A lysine on one strand of the bacterial transcriptional activator HlyU is the most distinctive residue of this site. The starting nanobody meets it in two ways, pairing an aspartate with its charge and laying the CDR3 loop along its backbone. Every structure and binding outcome here is a computational prediction, not a measurement.

Target sequence: MSFLKRLFGGGGGGEAAEPGNAAPAKQVEHKGFTISATPYKADGQYQTCGVVSKEVDGVVKEHKFIRADRFAGLDDAVDISIKKGIQLVDEQGERIFG

Starting nanobody: QVQLQESGGGLVQAGGSLRLSCAASGRTVSSLLVGWYRQAPGKEREFVATIALGGYTDYADSVKGRFTISRDNAKNTVYLQMNSLKPEDTAVYYCAAVPPVDVYGYNRAEYYSYWGQGTQVTVSS

Numbering runs sequentially along each chain, without an antibody scheme.

## Step 1: Y56L and R108W

Binder Tyr56, in CDR2, rests against target Tyr40, Cys49 and Ile66, while Arg108, in CDR3, hydrogen-bonds to the target's Ile96 backbone and leans on Phe97. The binder is changed by Y56L and R108W, and what follows is a predicted impairment. No reliable pose emerges, and this step cannot divide the blame.

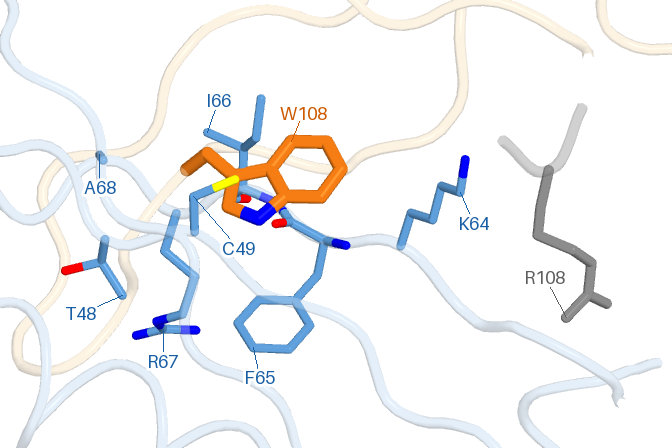
R108W overlaid on the earlier pose, with the old side chain gray, the new one orange and target residues, including Lys64, Phe65 and Ile66, blue. Only one of the repeated predictions is pictured each time, with dashes for its possible hydrogen bonds; the description keeps to bonds found in a majority of the models.

## Step 2: V101S

Val101 in CDR3 only grazes target Ala68. For V101S, the computed verdict is inconsequential, so valine stays. The pose shifts, but serine brushes Ala68 just as lightly, suggesting that little depends on this side chain.

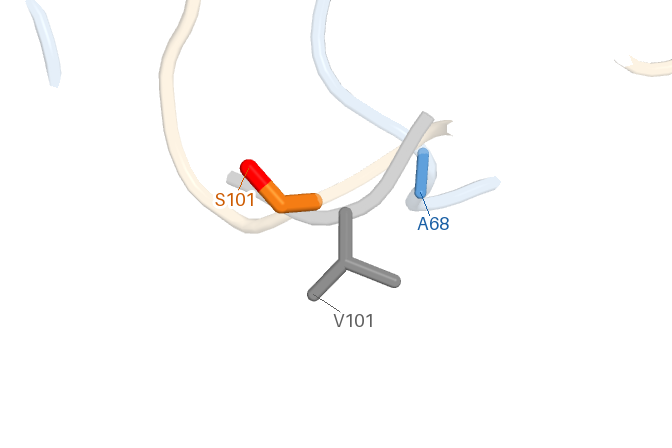
V101S beside target Ala68.

## Step 3: R108W

R108W now comes alone, replacing the arginine that meets target Ile96 and Phe97. Under this variant, interaction is predicted to be disfavoured, and the binder finds no dependable placement. A rigid indole probably cannot reproduce the reach and hydrogen bonding of arginine.

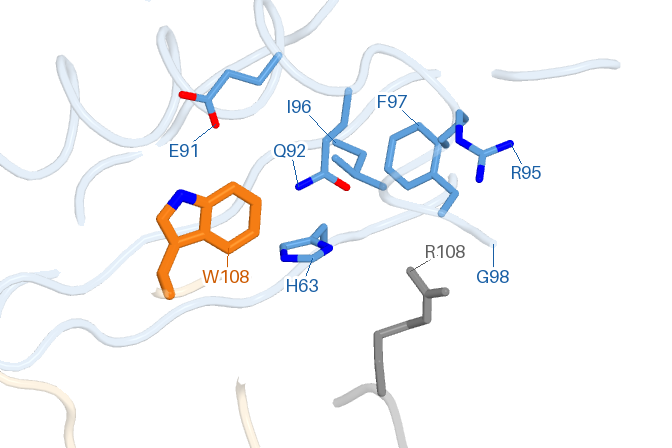
R108W overlaid on the earlier pose, with target Arg95, Ile96, Phe97 and Gly98.

## Step 4: Y106W

Binder Tyr106 pairs backbone to backbone with target Lys64 and lies against Lys64, Phe65 and Ile66. Y106W makes for a worse predicted binder, with an uncertain pose. The larger ring may not fit while the backbones stay paired.

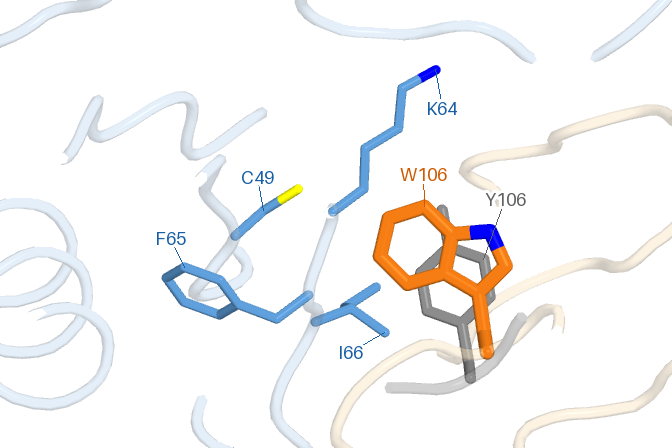
Y106W with target Cys49, Lys64, Phe65 and Ile66.

## Step 5: N107D

Binder Asn107 sits against target Lys64 and hydrogen-bonds to its backbone. N107D is modelled as a probable impairment, and no convincing complex forms. Aspartate lacks the amide's hydrogen-bond donor, and its charge may be unwelcome near target Glu62.

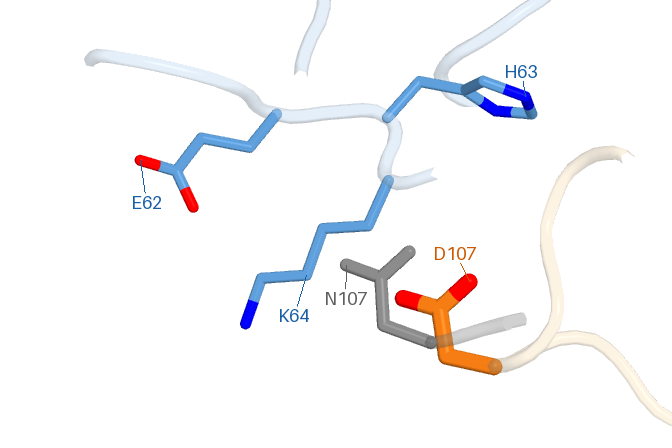
N107D with target Glu62, His63 and Lys64.

## Step 6: L53M

Leu53 in CDR2 hydrogen-bonds through its backbone to target Tyr40. The L53M substitution has no net effect on predicted binding. The pose moves but the bond survives, as it reasonably could with either side chain. The starting nanobody remains the best design so far.

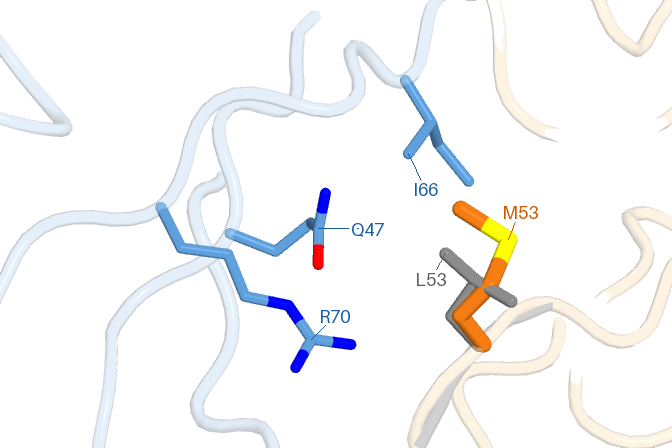
L53M with target Gln47, Ile66 and Arg70, the old binder overlaid on the new pose.

## Step 7: G105S and Y106K

The backbone of binder Gly105 bonds to target His63 and Lys64, and its neighbour Tyr106 covers the strand from Lys64 to Ile66. For G105S with Y106K, the computed verdict is detrimental, and the pose is unresolved. Trading a ring for a positive charge beside target Lys64 is a plausible cause, though this step isolates neither substitution.

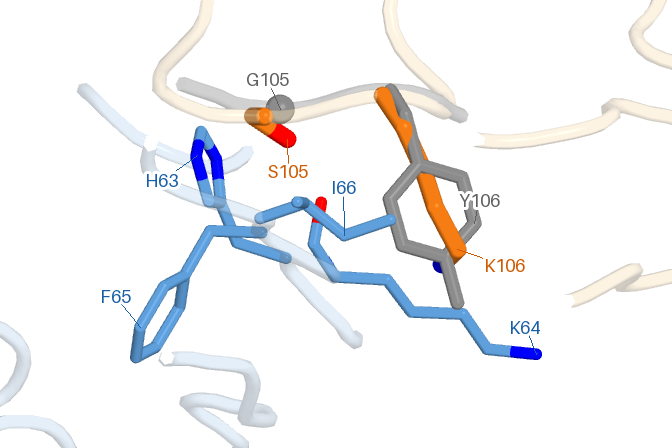
G105S and Y106K overlaid on the earlier pose, with target His63 through Ile66.

## Step 8: G54I and Y56M

Binder Gly54 skims target Ala42, and Tyr56 occupies the target patch of Tyr40, Cys49 and Ile66. With G54I and Y56M, interaction is expected to be disfavoured. There is no trustworthy pose to inspect, and either crowding at the glycine or loss of the ring could be responsible.

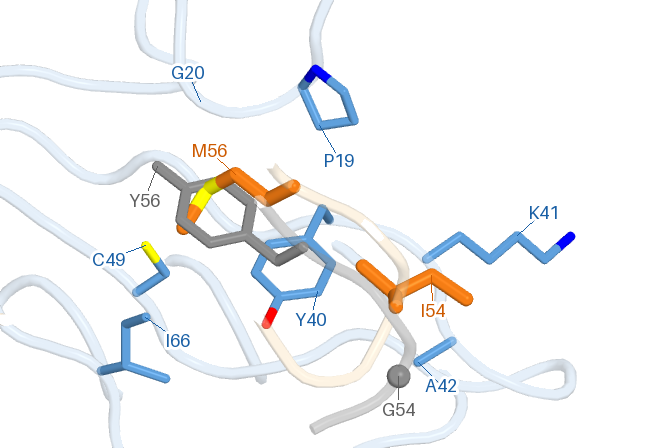
G54I and Y56M with target Tyr40, Ala42, Cys49 and Ile66.

## Step 9: E110R

Glu110 in CDR3 has no lasting contact with the target. E110R makes for a better predicted binder and is carried forward.

The arginine hydrogen-bonds to Gln92 and the backbone of Arg95, in the target's helical end. As the pose shifts, binder Arg108 moves its bond from the backbone of target Ile96 to that of Gly98, and binder Gly105 loses its backbone pairing with target Lys64. The gain probably comes from a long hydrogen-bond donor reaching acceptors that glutamate could not use.

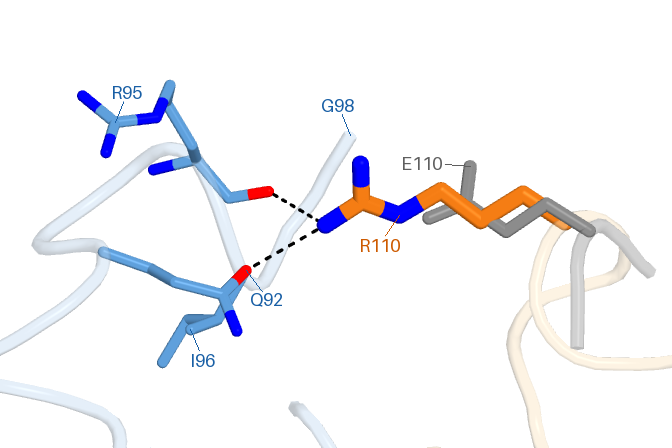
E110R with target Gln92, Arg95, Ile96 and Gly98.

## Step 10: L53D and P100M

Binder Leu53 has its backbone bond to target Tyr40, and Pro100 in CDR3 rests on target Ala68. L53D with P100M is modelled as a probable improvement, and both join the best design so far.

Asp53 forms a salt bridge with target Arg70, despite lying near the like charge of target Asp43. Met100 only brushes target Gln47 and Ile66. Along the strand, binder Val103 gains a backbone pairing with target Ile66, and Gly105 recovers its pairing with target Lys64. Both the polar contact and the better-seated loop may help, so neither substitution takes sole credit.

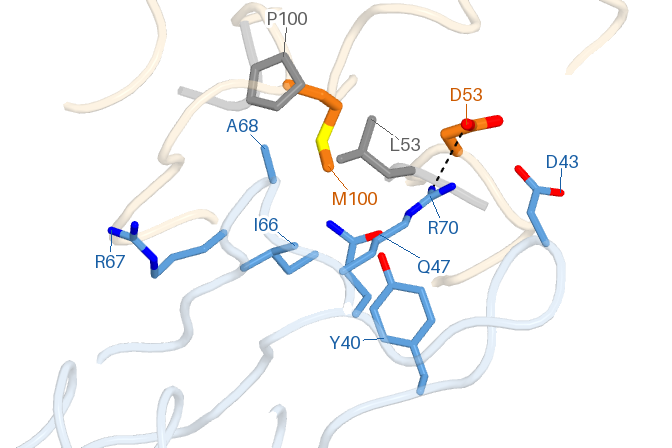
L53D and P100M with target Asp43, Gln47, Ile66, Ala68 and Arg70.

## Step 11: Y106E

Binder Tyr106 still lies along target Lys64, Phe65 and Ile66. The change is Y106E, and what follows is a large predicted impairment, with no settled pose. Although a lysine is nearby, a carboxylate probably pays heavily for shedding water against this largely nonpolar surface.

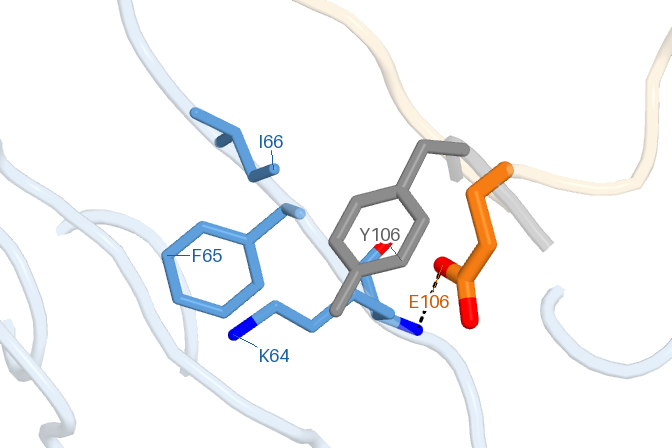
Y106E with target Lys64, Phe65 and Ile66.

## Step 12: Y106I

Y106I replaces the same strand-covering tyrosine with a branched aliphatic residue. The computed verdict is detrimental. Isoleucine keeps the backbone pairing and touches the same target residues, but binder Tyr104 no longer rests on target Arg67. Hydrophobicity seems able to hold the pose here without matching the fit of tyrosine.

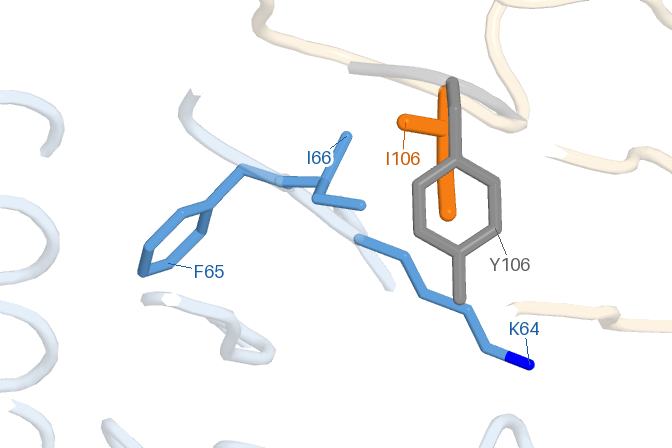
Y106I with target Lys64, Phe65 and Ile66.

## Step 13: D53N

Binder Asp53 bridges to target Arg70 while sitting close to Asp43. Under D53N, predicted interaction is essentially unaffected, and aspartate stays. Asparagine hydrogen-bonds to target Tyr40 and Gln47, while binder Tyr104 loses contact with target Leu88. The new bonds and the relief of repulsion may offset the lost salt bridge.

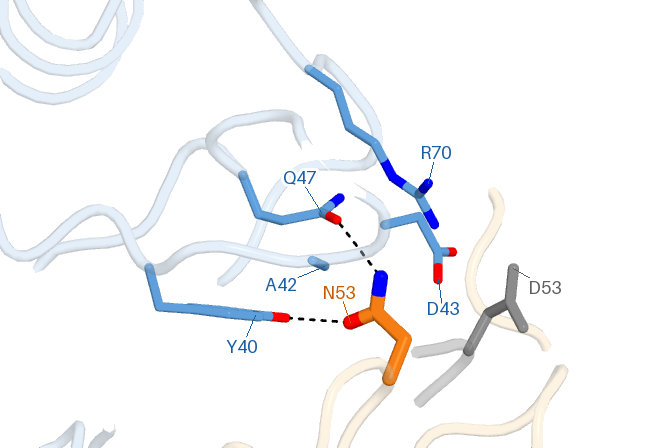
D53N with target Tyr40, Asp43, Gln47 and Arg70.

## Step 14: A52F and Y106F

Ala52 in CDR2 lightly touches target Tyr40 and Ile66, and binder Tyr106 also meets Ile66 as it lies along the strand. A52F with Y106F makes for a far worse predicted binder, with no credible placement. A phenyl ring may not fit at 52, or the hydroxyl may matter at 106; the pair cannot distinguish these.

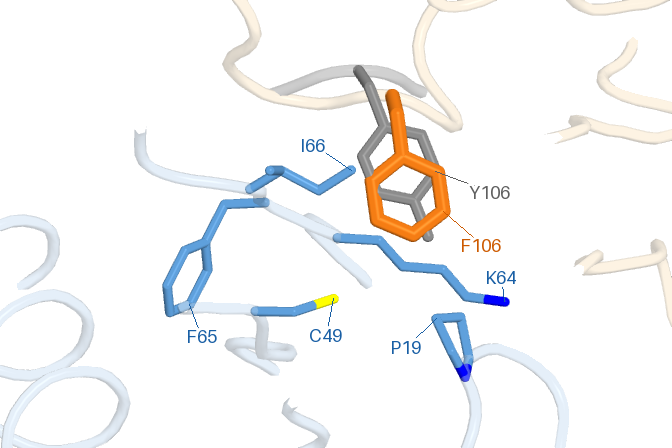
Y106F with target Pro19, Cys49 and Lys64 through Ile66.

## Step 15: Y106Q

Y106Q puts a neutral amide where tyrosine contacts target Lys64, Phe65 and Ile66. It is modelled as a probable impairment, and a large one, leaving the pose undetermined. Charge alone is therefore unlikely to explain the glutamate result, since both side chains give up a broad packing surface.

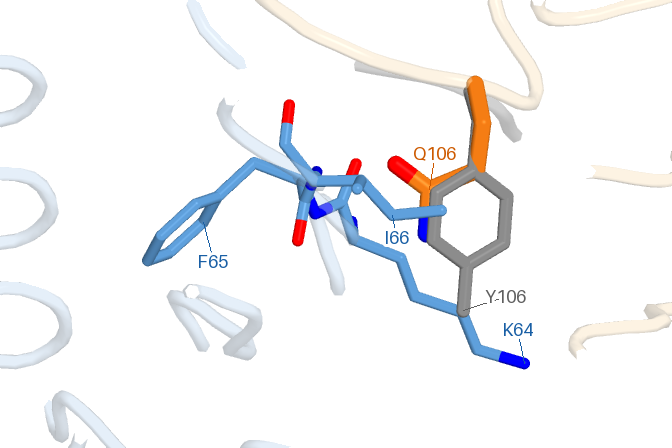
Y106Q with target Lys64, Phe65 and Ile66.

## Step 16: G105S

Binder Gly105 bonds to target His63 and Lys64 through its backbone. This time G105S is the only change. Enhanced binding is predicted, and serine is kept.

Ser105 rests against target His63 and hydrogen-bonds to the Lys64 backbone. The backbone pairing with target Ile66 passes from binder Val103 to Tyr104, and Val103 now packs against that isoleucine. Tyr104 also bonds to target Arg67 through its backbone instead of its side chain. Serine appears to settle the loop into a better register, which points to Y106K as the likelier problem in step 7, though the background differed.

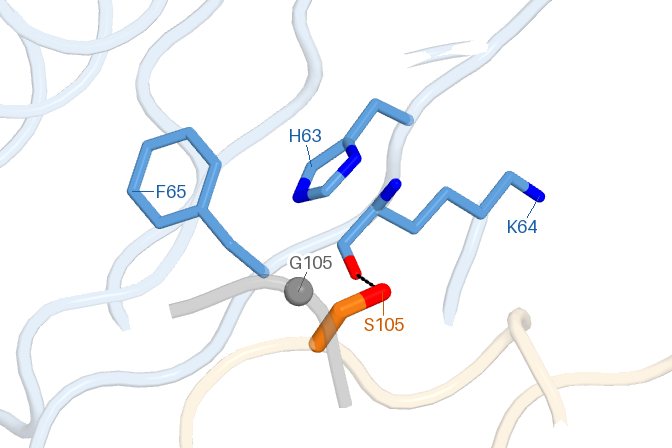
G105S with target His63, Lys64 and Phe65.

## Step 17: D53L and T57R

Binder Asp53 holds target Arg70, and Thr57, also in CDR2, pairs backbones with target Gly20. With D53L and T57R, interaction is predicted to be strongly disfavoured.

Leucine regains the backbone bond to target Tyr40 but can only lean on Arg70. Arg57 loses the Gly20 pairing and just grazes target Ala17. Binder Tyr104 loses contacts with target Arg67 and Leu88. New contacts from binder Met100 to target Ile66 and from binder Arg110 to target Gln92 apparently do not compensate.

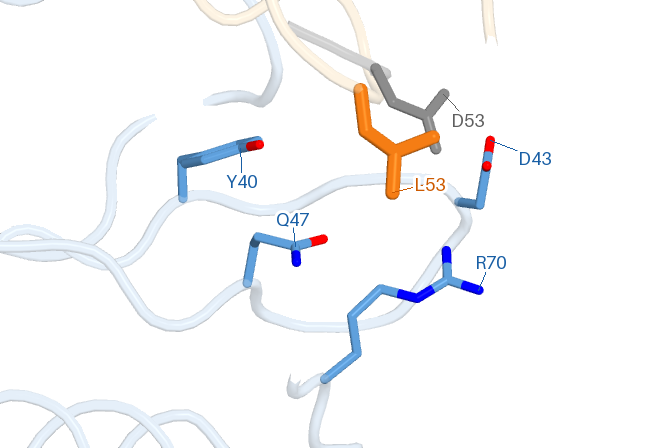
D53L with target Tyr40, Asp43, Gln47 and Arg70.

## Step 18: D53L

D53L alone removes the salt bridge to target Arg70 while leaving binder Thr57 in place. It makes for a far worse predicted binder, so a large loss does not require T57R.

Leucine again meets target Tyr40 and Arg70, and binder Met100 settles on target Ile66, but binder Tyr104 loses its hydrogen bonds to target Arg67 and Gln92. Since asparagine does about as well as aspartate, and methionine earlier did no better than leucine, this position seems to want a small polar group, charged or not.

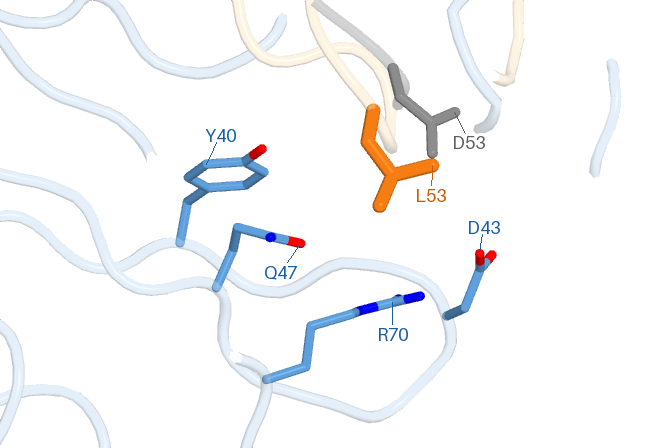
D53L on its own, with target Tyr40, Asp43, Gln47 and Arg70.

## Step 19: Y104W

Binder Tyr104 bonds through its backbone to target Ile66 and Arg67, lies against Arg67 and Leu88, and hydrogen-bonds to Gln92. Y104W is modelled as a probable impairment, so tyrosine stays.

Tryptophan keeps the packing and the Ile66 pairing but loses the bonds to Arg67 and Gln92. Binder Val103 and Arg110 pick up bonds to target Arg67 and Arg95, respectively. Tyrosine's advantage probably lies partly in its hydroxyl, which reaches the helix while the backbone holds the strand.

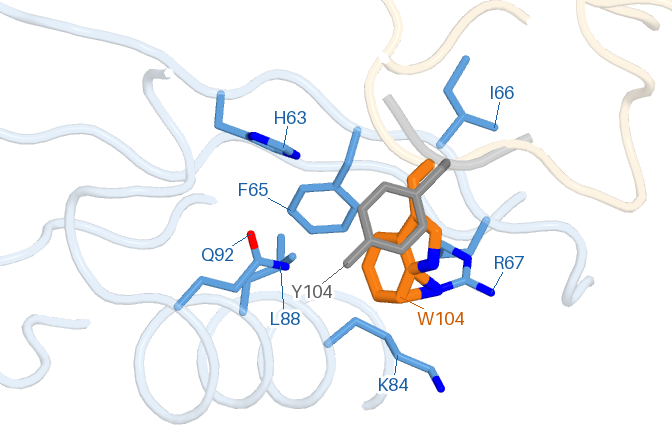
Y104W with target Ile66, Arg67, Leu88 and Gln92.

## What the target wants

The best design overall is that of step 16, carrying L53D, P100M, G105S and E110R. It is predicted to bind far better than the start, with a confidently modelled interface.

Final nanobody: QVQLQESGGGLVQAGGSLRLSCAASGRTVSSLLVGWYRQAPGKEREFVATIADGGYTDYADSVKGRFTISRDNAKNTVYLQMNSLKPEDTAVYYCAAVPMVDVYSYNRARYYSYWGQGTQVTVSS

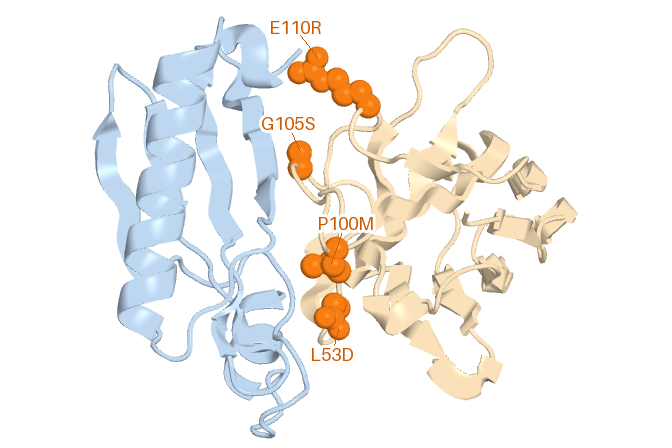
The final complex, with the target pale blue, the binder pale orange and side chains that differ from the start as orange spheres.

The predictions favour a CDR3 that runs along the target strand from Glu62 to Ile66. They prefer tyrosine at binder position 104 to span strand and helix, serine at 105 against target His63, tyrosine at 106 for packing, and asparagine at 107 to bond to the target backbone. Arginines at 108 and 110 suit the target's C-terminal end. However, the hydrogen bonds of Arg110 are not a steady feature of the final interface, so contacts explain its benefit only in part.

In CDR2, the favoured design has a small polar residue at 53 near target Arg70. It retains Tyr56 on the patch around target Tyr40, Thr57 against target Gly20, and Asp58 in a salt bridge with target Lys64, though none of those three is tested alone, and neither is Met100. The predictions argue against leucine at 53, aspartate at 107, tryptophan at 104, 106 or 108, and especially glutamate or glutamine in place of Tyr106.